The surface covered by this nanobody was largely helical, with hydrophobic side chains lying among charged ones, a proline-rich stretch along one side and a loop at the edge. It belonged to a Phycisphaerales metallo-endopeptidase of the ImmA/IrrE family, and the sequence may represent only one domain. Every structure here was generated by a model, and effects on binding were predicted from those interfaces, not measured.

Target sequence: MALRYEEMTRTMLAEYGVRVRKWRTSMSGVAWQVTYHDGTVARLIEAPRPRGPMSAAVFLHEIGHHAIGFRTYSPRCLEEYHAWAFALEQMHRWDLNVTESVRRRMHASLSYAVHKALRRGLLNLPPELIPFRDPPAPRAPAPNTPAPKTLVP

Starting nanobody: QVQLVESGGGLVQAGGSLRLSCAASGRISISSAMGWFRQAPGKEREFVAVVVELFEATDYAHSVKGRFTISRDNAKNTVYLQMNSLKPEDTAVYYCAVYESSPSLSGFYYWGQGTQVTVSS

Modelled complex:
Amino acid sequence: MALRYEEMTRTMLAEYGVRVRKWRTSMSGVAWQVTYHDGTVARLIEAPRPRGPMSAAVFLHEIGHHAIGFRTYSPRCLEEYHAWAFALEQMHRWDLNVTESVRRRMHASLSYAVHKALRRGLLNLPPELIPFRDPPAPRAPAPNTPAPKTLVP
Amino acid sequence: QVQLVESGGGLVQAGGSLRLSCAASGRISISSAMGWFRQAPGKEREFVAVVVELFEATDYAHSVKGRFTISRDNAKNTVYLQMNSLKPEDTAVYYCAVYESSPSLSGFYYWGQGTQVTVSS
Repeated sequence: MALRYEEMTRTMLAEYGVRVRKWRTSMSGVAWQVTYHDGTVARLIEAPRPRGPMSAAVFLHEIGHHAIGFRTYSPRCLEEYHAWAFALEQMHRWDLNVTESVRRRMHASLSYAVHKALRRGLLNLPPELIPFRDPPAPRAPAPNTPAPKTLVP
Repeated sequence: QVQLVESGGGLVQAGGSLRLSCAASGRISISSAMGWFRQAPGKEREFVAVVVELFEATDYAHSVKGRFTISRDNAKNTVYLQMNSLKPEDTAVYYCAVYESSPSLSGFYYWGQGTQVTVSS
């Protein structure tokens, strides 16, 4: 797994021509593009270094913005949808574990983007985003919490 | 080109259950939304349920939440609607739909022909 994350990181940065400005210690990221006077383009991100499912998902989300292209999808919440879709597809490609926590993070992120769009006057929500209108349900208590023992006959 | 064929409709007593199926022919992106709409006589078509398989995410109209369950079988390219605790007001033609977004165009729906569900009191 550790070598797979390292290989994935190196390969994805090379494949999409992305440079990392800063490896973050938080599970957050940003992607942007700089166009210089001579017309050359720098594709930049800040992201956590992939070491596990969550950091890989966040990293791949930022790569996803470069992969799909900025402003390819409108409104912004649809762009976020496709950037997360890219991240999920790449996690499957690299045989990475898509944990419940990762899915909940993606849901929360998309819900935030949907509510922002609705607040700004979006009239017709793209159907792909309907499941993300509400934040993810509260996480259930851990299933391994011991129950009080009862006598067995 | 995607074709959708619904099945499983019929007549059922109130409180009963039905399971609708929608088989899709043709390619559907895993990131597409699949779902169900319904239209009662004299009413507009209304949303019932949606699933986005890639995210394992679903949603429901308020009127059916807790009674209806949408699911998808990727191997069969089929979406299901399990309808429990049916009420006379659930009587409608039920339509399967697929919505597909496009980078260069607005997305669009593919629609099935519909299947009648009638719930008697």

Numbering ran sequentially along each chain, without an antibody scheme. Edited positions always belonged to the binder, and each step was built on and compared with the current lead, initially the starting design.

The first step, A33Y/Y99F, changed residues in CDR1 and CDR3 that both lay against target P127 and E128. It was predicted to destabilize the complex greatly, and no reliable binding arrangement emerged. A tyrosine may have been too bulky for the alanine's place, although the edits could not be separated.

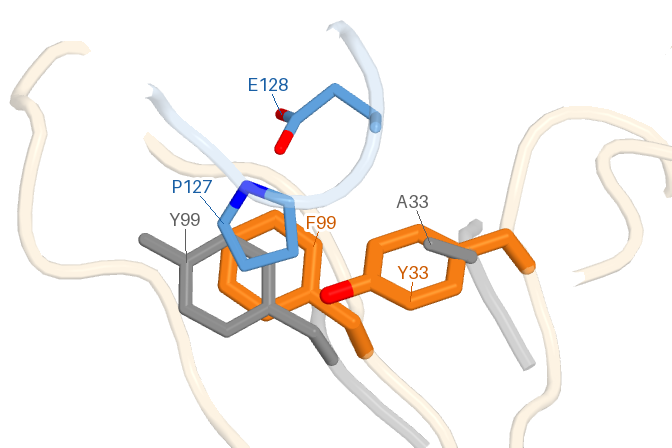
A33Y/Y99F beside target P127 and E128, with old side chains gray, new ones orange and target residues blue. Here and below, any dashes link polar atoms that lie close in one sampled model; the description keeps to bonds found in a majority of the models.

In E56Y/P103H, the original CDR2 glutamate formed a salt bridge with target R103, and the CDR3 proline rested on target T72 and Y73. The prediction was a less stable complex. Y56 still touched R103 but could not pair with its charge, and H103 retained only T72. Either loss could have mattered.

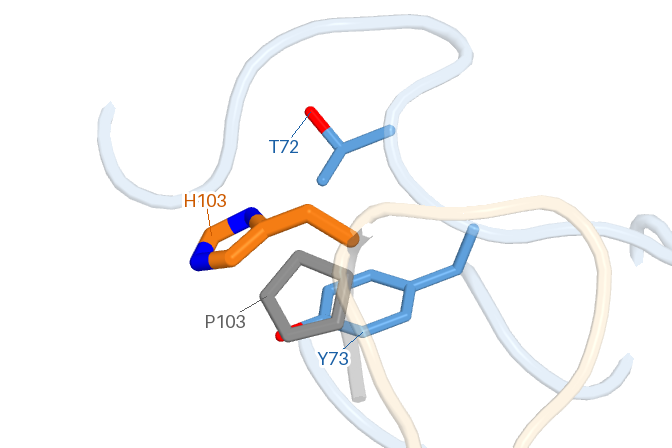
P103H with target T72 and Y73.

A57G/D59N/Y99W/S101T involved both CDR2 and CDR3. A57 had touched target P131 and F132, D59 had formed a salt bridge with R133, Y99 had met P127 and E128, and S101 had hydrogen-bonded to H82 and E128. A large destabilization was predicted. G57 only grazed P131, W99 lost E128, and T101 lost H82. New hydrogen bonds from N59 to target I130 and D134 apparently could not offset these losses and the missing salt bridge.

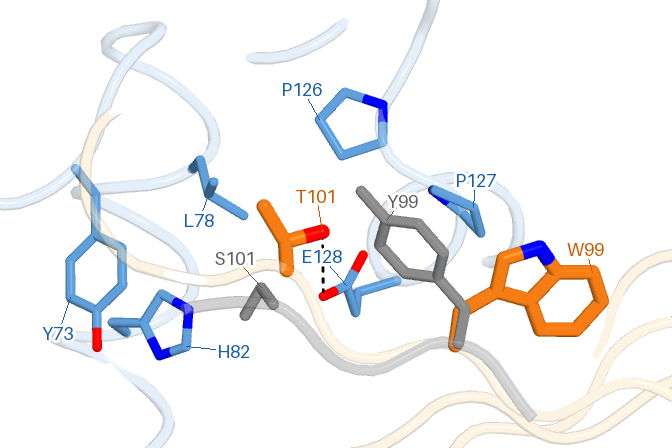
S101T and Y99W near target H82, P127 and E128.

F55V/E56Y/P103V/Y109V came next. F55, in CDR2, sat among target Y81, W84, A85, L88, M106, L110 and F132, with its backbone hydrogen-bonded to R103. E56 paired with R103, P103 met the target's edge loop, and Y109 touched P127. The edits were predicted to destabilize the complex severely. The model could not place this variant with confidence, so an underfilled hydrophobic pocket was only one possible cause.

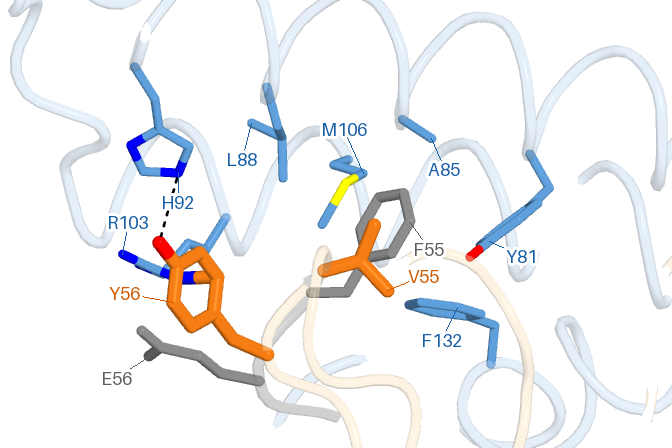
F55V and E56Y amid target Y81, L88, R103, M106 and F132.

F55M/P103D again replaced the pocket phenylalanine and the proline against target T72 and Y73. Predicted stability fell. M55 remained in the pocket but missed L88 and L110, while D103 only brushed the loop. Flexible methionine probably filled the space less completely than a ring.

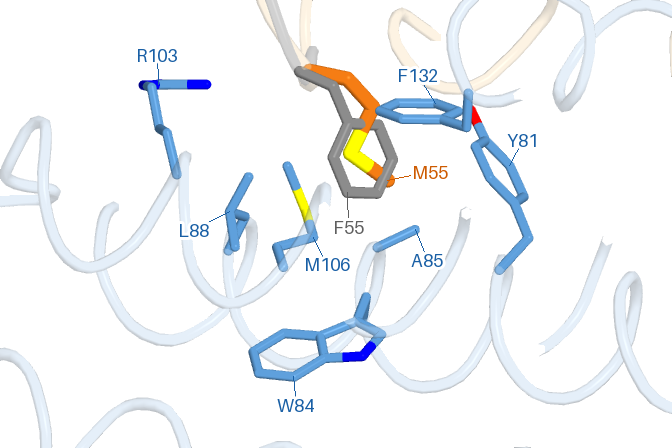
F55M among target Y81, W84, L88, M106 and F132.

A33D/V50F/F55T/E56D altered the binder's contacts with target P127 and E128, with I130 and P131, with the pocket, and with R103, respectively. The complex was predicted to be far less stable and had no dependable modelled arrangement. An acid beside target E128 and a small polar residue in the pocket were both plausible liabilities.

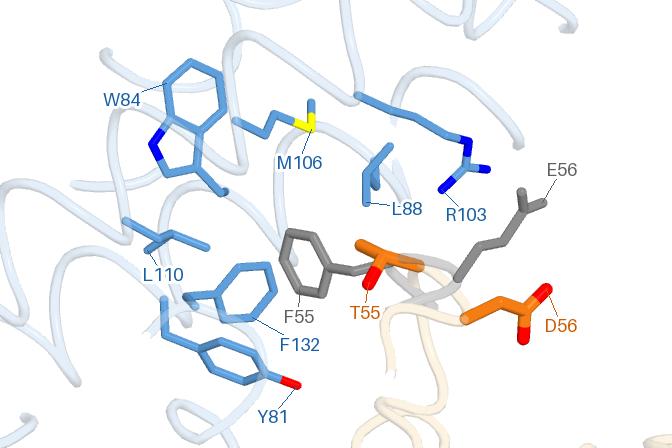
F55T and E56D, superimposed on the earlier design's pose, near target W84, R103 and F132.

V50N/L54I concerned CDR2, where V50 lay against target I130 and P131, and L54 touched A85 and L88 while its backbone bonded to R103. This pair was predicted to destabilize the complex. I54 kept the nonpolar contacts without that bond, and N50 exchanged its own for a hydrogen bond to the P127 backbone. Binder F47 also lost I130, suggesting that poorer hydrophobic coverage outweighed small gains elsewhere.

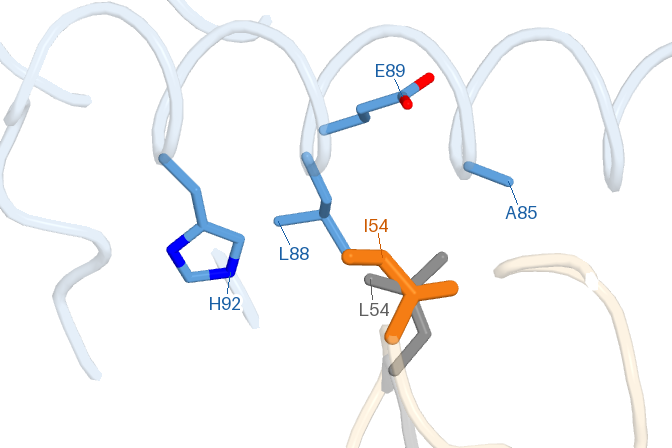
L54I with target A85, L88, E89 and H92.

In I30S/F55L/E56G/S104E, I30 had only skimmed target E89 and S104 had no consistent partner, whereas F55 filled the pocket and E56 paired with R103. The computed effect was destabilizing. L55 reached L88, R103 and M106 but none of the pocket's aromatic residues, and the other new residues made no lasting contact. The pocket and salt bridge were the likelier sources of the loss.

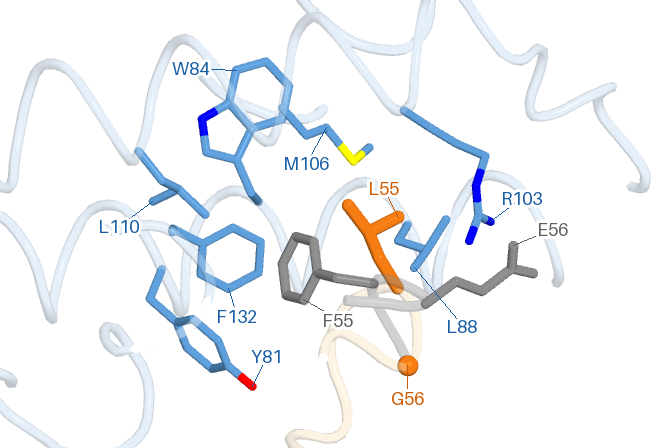
F55L and E56G near target Y81, W84, R103 and F132.

L54P/D59E replaced the leucine against target A85 and L88 and the aspartate paired with R133. Predicted stability dropped sharply. P54 made only glancing contacts, and E59 lost the salt bridge and approached the like charge of target D134. Preserving a charge was apparently insufficient when a longer side chain moved it.

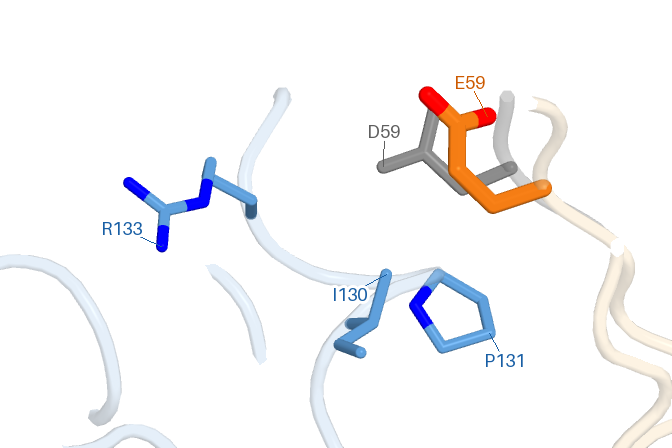
D59E beside target I130, P131 and R133.

S32A/A57M changed a CDR1 serine with no regular target contact and the alanine against target P131 and F132. It was predicted to stabilize the complex and became the current lead. A32 remained out of contact, while M57 additionally reached target H107. That reach may have helped, but an indirect effect of A32 on its loop was also possible.

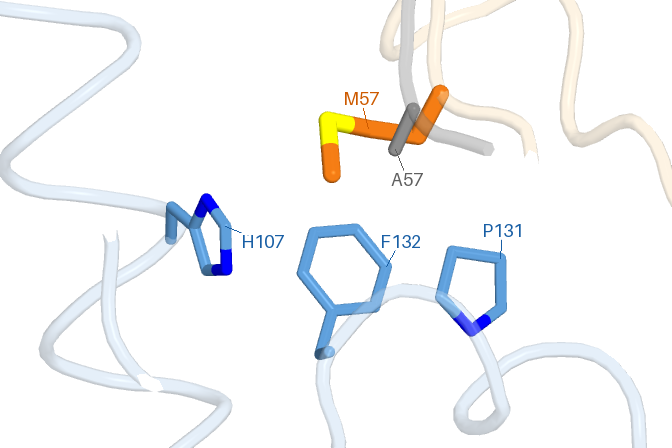
A57M with target H107, P131 and F132.

S31R/S104N followed. S31 touched target Y81 and bonded to it through the backbone, and S104 now shared a backbone hydrogen bond with T72. A further stabilization was predicted, and both edits were carried forward. R31 kept the Y81 bond and added a hydrogen bond to H82, contact with A85 and a salt bridge to E89. Since N104 merely preserved its bond, the long, positive arginine was the likelier contributor.

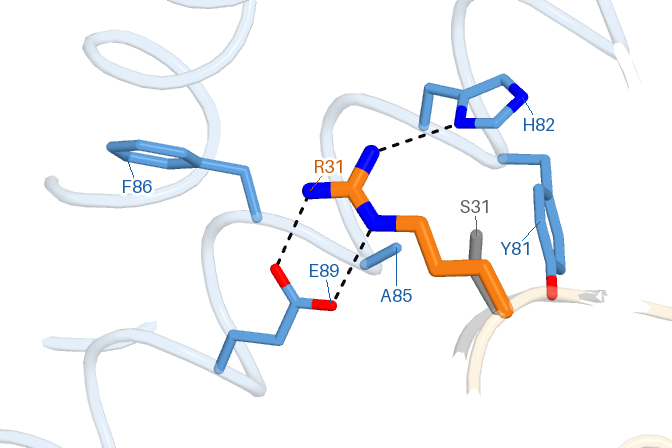
S31R beside target Y81, H82, A85 and E89.

M57A/S102R reverted the methionine touching target H107, P131 and F132 and replaced a CDR3 serine that grazed Y73. Predicted stability was essentially unchanged, and the current lead was retained. A57 lost H107, and R102 only brushed T72 and Y73. Unless the edits offset each other, the H107 contact was worth little.

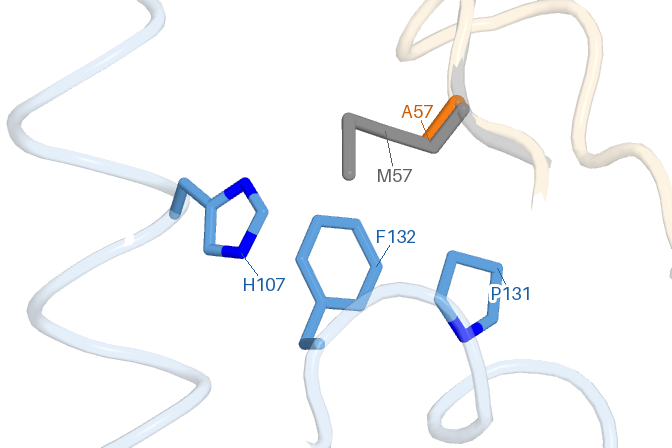
M57A with target H107, P131 and F132.

R31F/Y99F exchanged the arginine bonded to target H82 and E89 and the tyrosine against P127 and E128. The pair was predicted to destabilize the complex. F31 covered much the same surface without the side-chain hydrogen bond or salt bridge, and F99 lost E128. Both sites seemed to suit polar groups better than a bare ring.

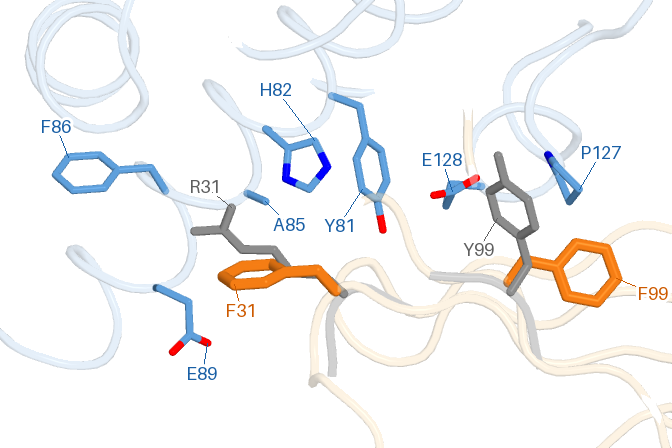
R31F and Y99F with target H82, E89, P127 and E128.

R31G/F55P/E56P/S101H removed that arginine, the pocket phenylalanine, the partner of target R103 and the serine bonded to H82 and E128. A much less stable complex was predicted. G31 kept only its backbone bond, P55 covered part of the pocket, P56 had no stable contact, and H101 touched Y73 and L78 without hydrogen bonding. The damage was probably cumulative.

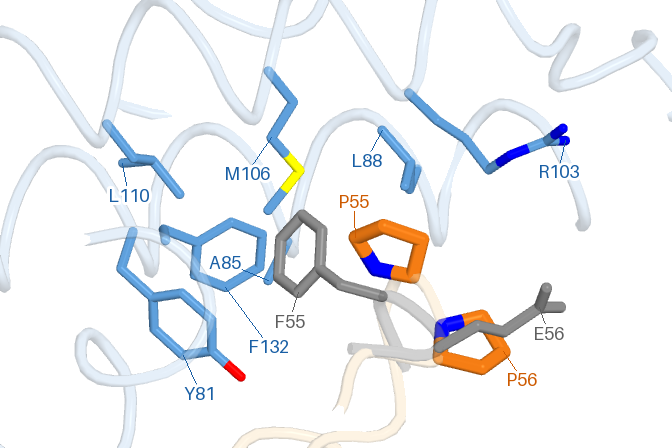
F55P and E56P near target Y81, R103, M106 and F132.

Y99R/P103N revisited the CDR3 residues against target P127 and E128 and against T72 and Y73. It was predicted to leave stability about the same, and neither edit was kept. R99 formed a salt bridge with E128, and N103 bonded to the backbone of target T72 and S74. However, binder S101 lost a hydrogen bond to E128 and N104 lost its bond to T72, so gains and losses may have cancelled.

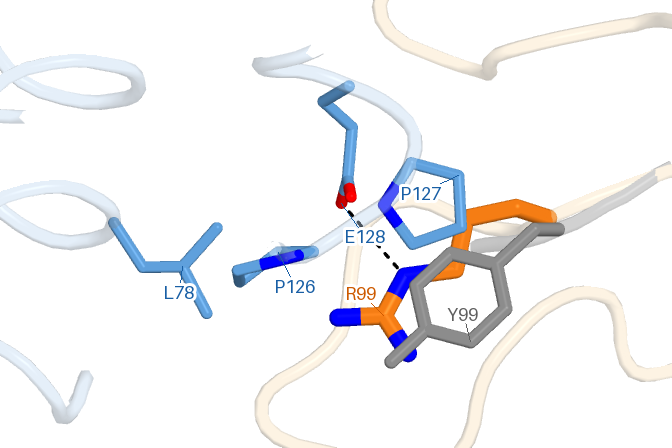
Y99R near target L78, P126, P127 and E128.

In I30S/T58L/Y99H/S102R, Y99 lay against target P127 and E128, while I30, T58 and S102 only skimmed E89, P131 and Y73, respectively. These edits were predicted to stabilize the complex and together formed the new current lead. H99 added contact with P126 and a hydrogen bond to E128, and the backbone of binder Y60 gained a bond to target R133. The other edited residues stayed peripheral, making histidine a plausible, though unisolated, cause.

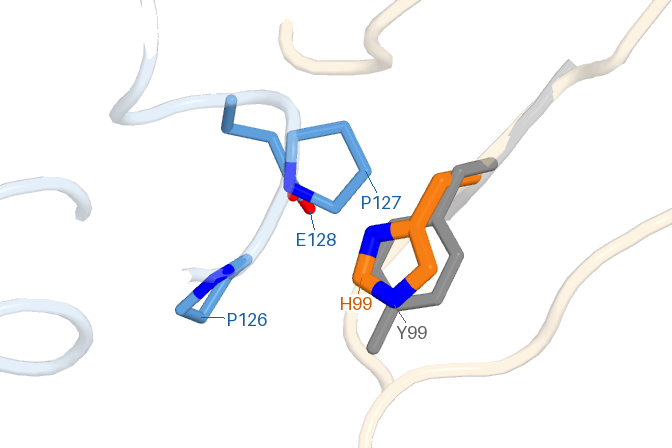
Y99H with target P126, P127 and E128.

S30Y/F55A changed the serine at the fringe of target E89 and the phenylalanine in the pocket. The predicted destabilization was large. Y30 hydrogen-bonded to E89, but A55 retained only F132 and the backbone bond to R103. A bond at the rim evidently could not compensate for a nearly empty pocket.

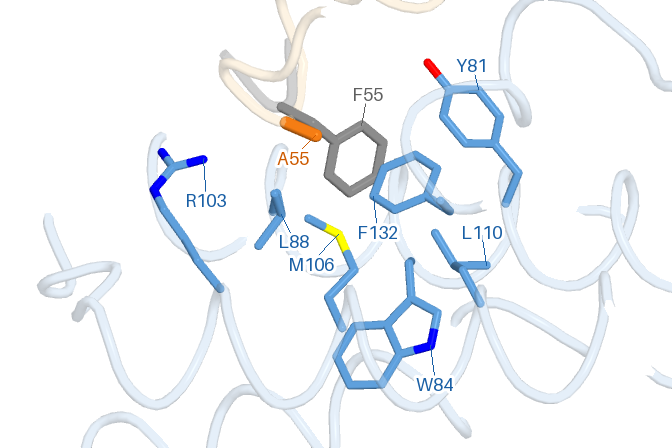
F55A amid target Y81, W84, L88, R103 and F132.

F55I/D59P replaced the same phenylalanine and the aspartate paired with target R133. It was predicted to destabilize the complex markedly. I55 touched just Y81 and F132, P59 lacked the salt bridge, and binder V50 lost I130 and P131. The branched side chain probably fitted poorly, and proline may have disturbed the surrounding strand.

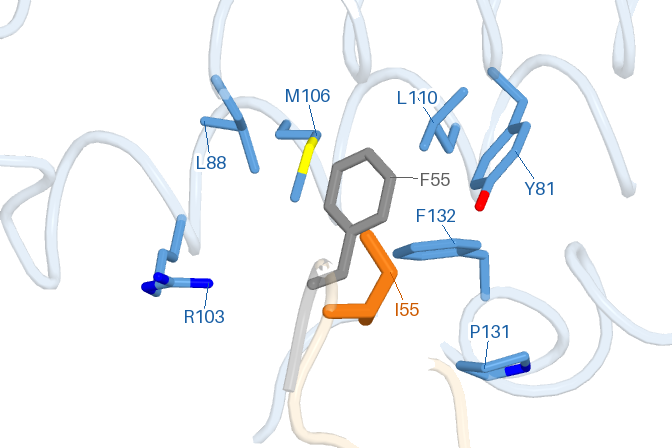
F55I among target Y81, L88, M106 and F132.

The best design overall therefore carried I30S/S31R/S32A/A57M/T58L/Y99H/S102R/S104N. It was predicted to form a far more stable complex than the starting nanobody, with a confidently modelled interface.

Final sequence: QVQLVESGGGLVQAGGSLRLSCAASGRISSRAAMGWFRQAPGKEREFVAVVVELFEMLDYAHSVKGRFTISRDNAKNTVYLQMNSLKPEDTAVYYCAVHESRPNLSGFYYWGQGTQVTVSS

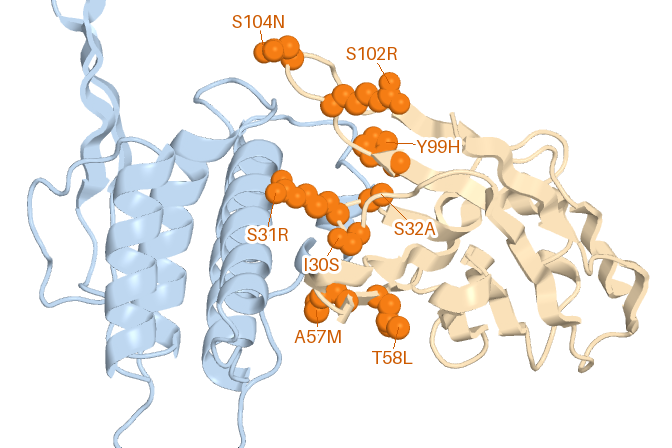
The final complex, with the target pale blue, the binder pale orange and side chains differing from the start as orange spheres.

For this target, the predictions favored an aromatic anchor at binder position 55, filling the pocket between target Y81, W84, L88, M106 and F132. Every variant lacking that phenylalanine fared worse, although each also carried other edits. Around it, they favored retaining small A33 against P127 and E128, and nonpolar F47, V50, V52 and L54 over the target's helical and proline-rich surfaces.

The polar rim called for complementary side chains of suitable length: binder R31 for target E89 and H82, E56 for R103, D59 for R133, and H99 and small S101 for E128. Binder positions 57 and 102 appeared more tolerant. The predictions argued against shrinking the anchor, removing or displacing the salt bridges, introducing proline into CDR2, and trading hydrophobic coverage for peripheral hydrogen bonds.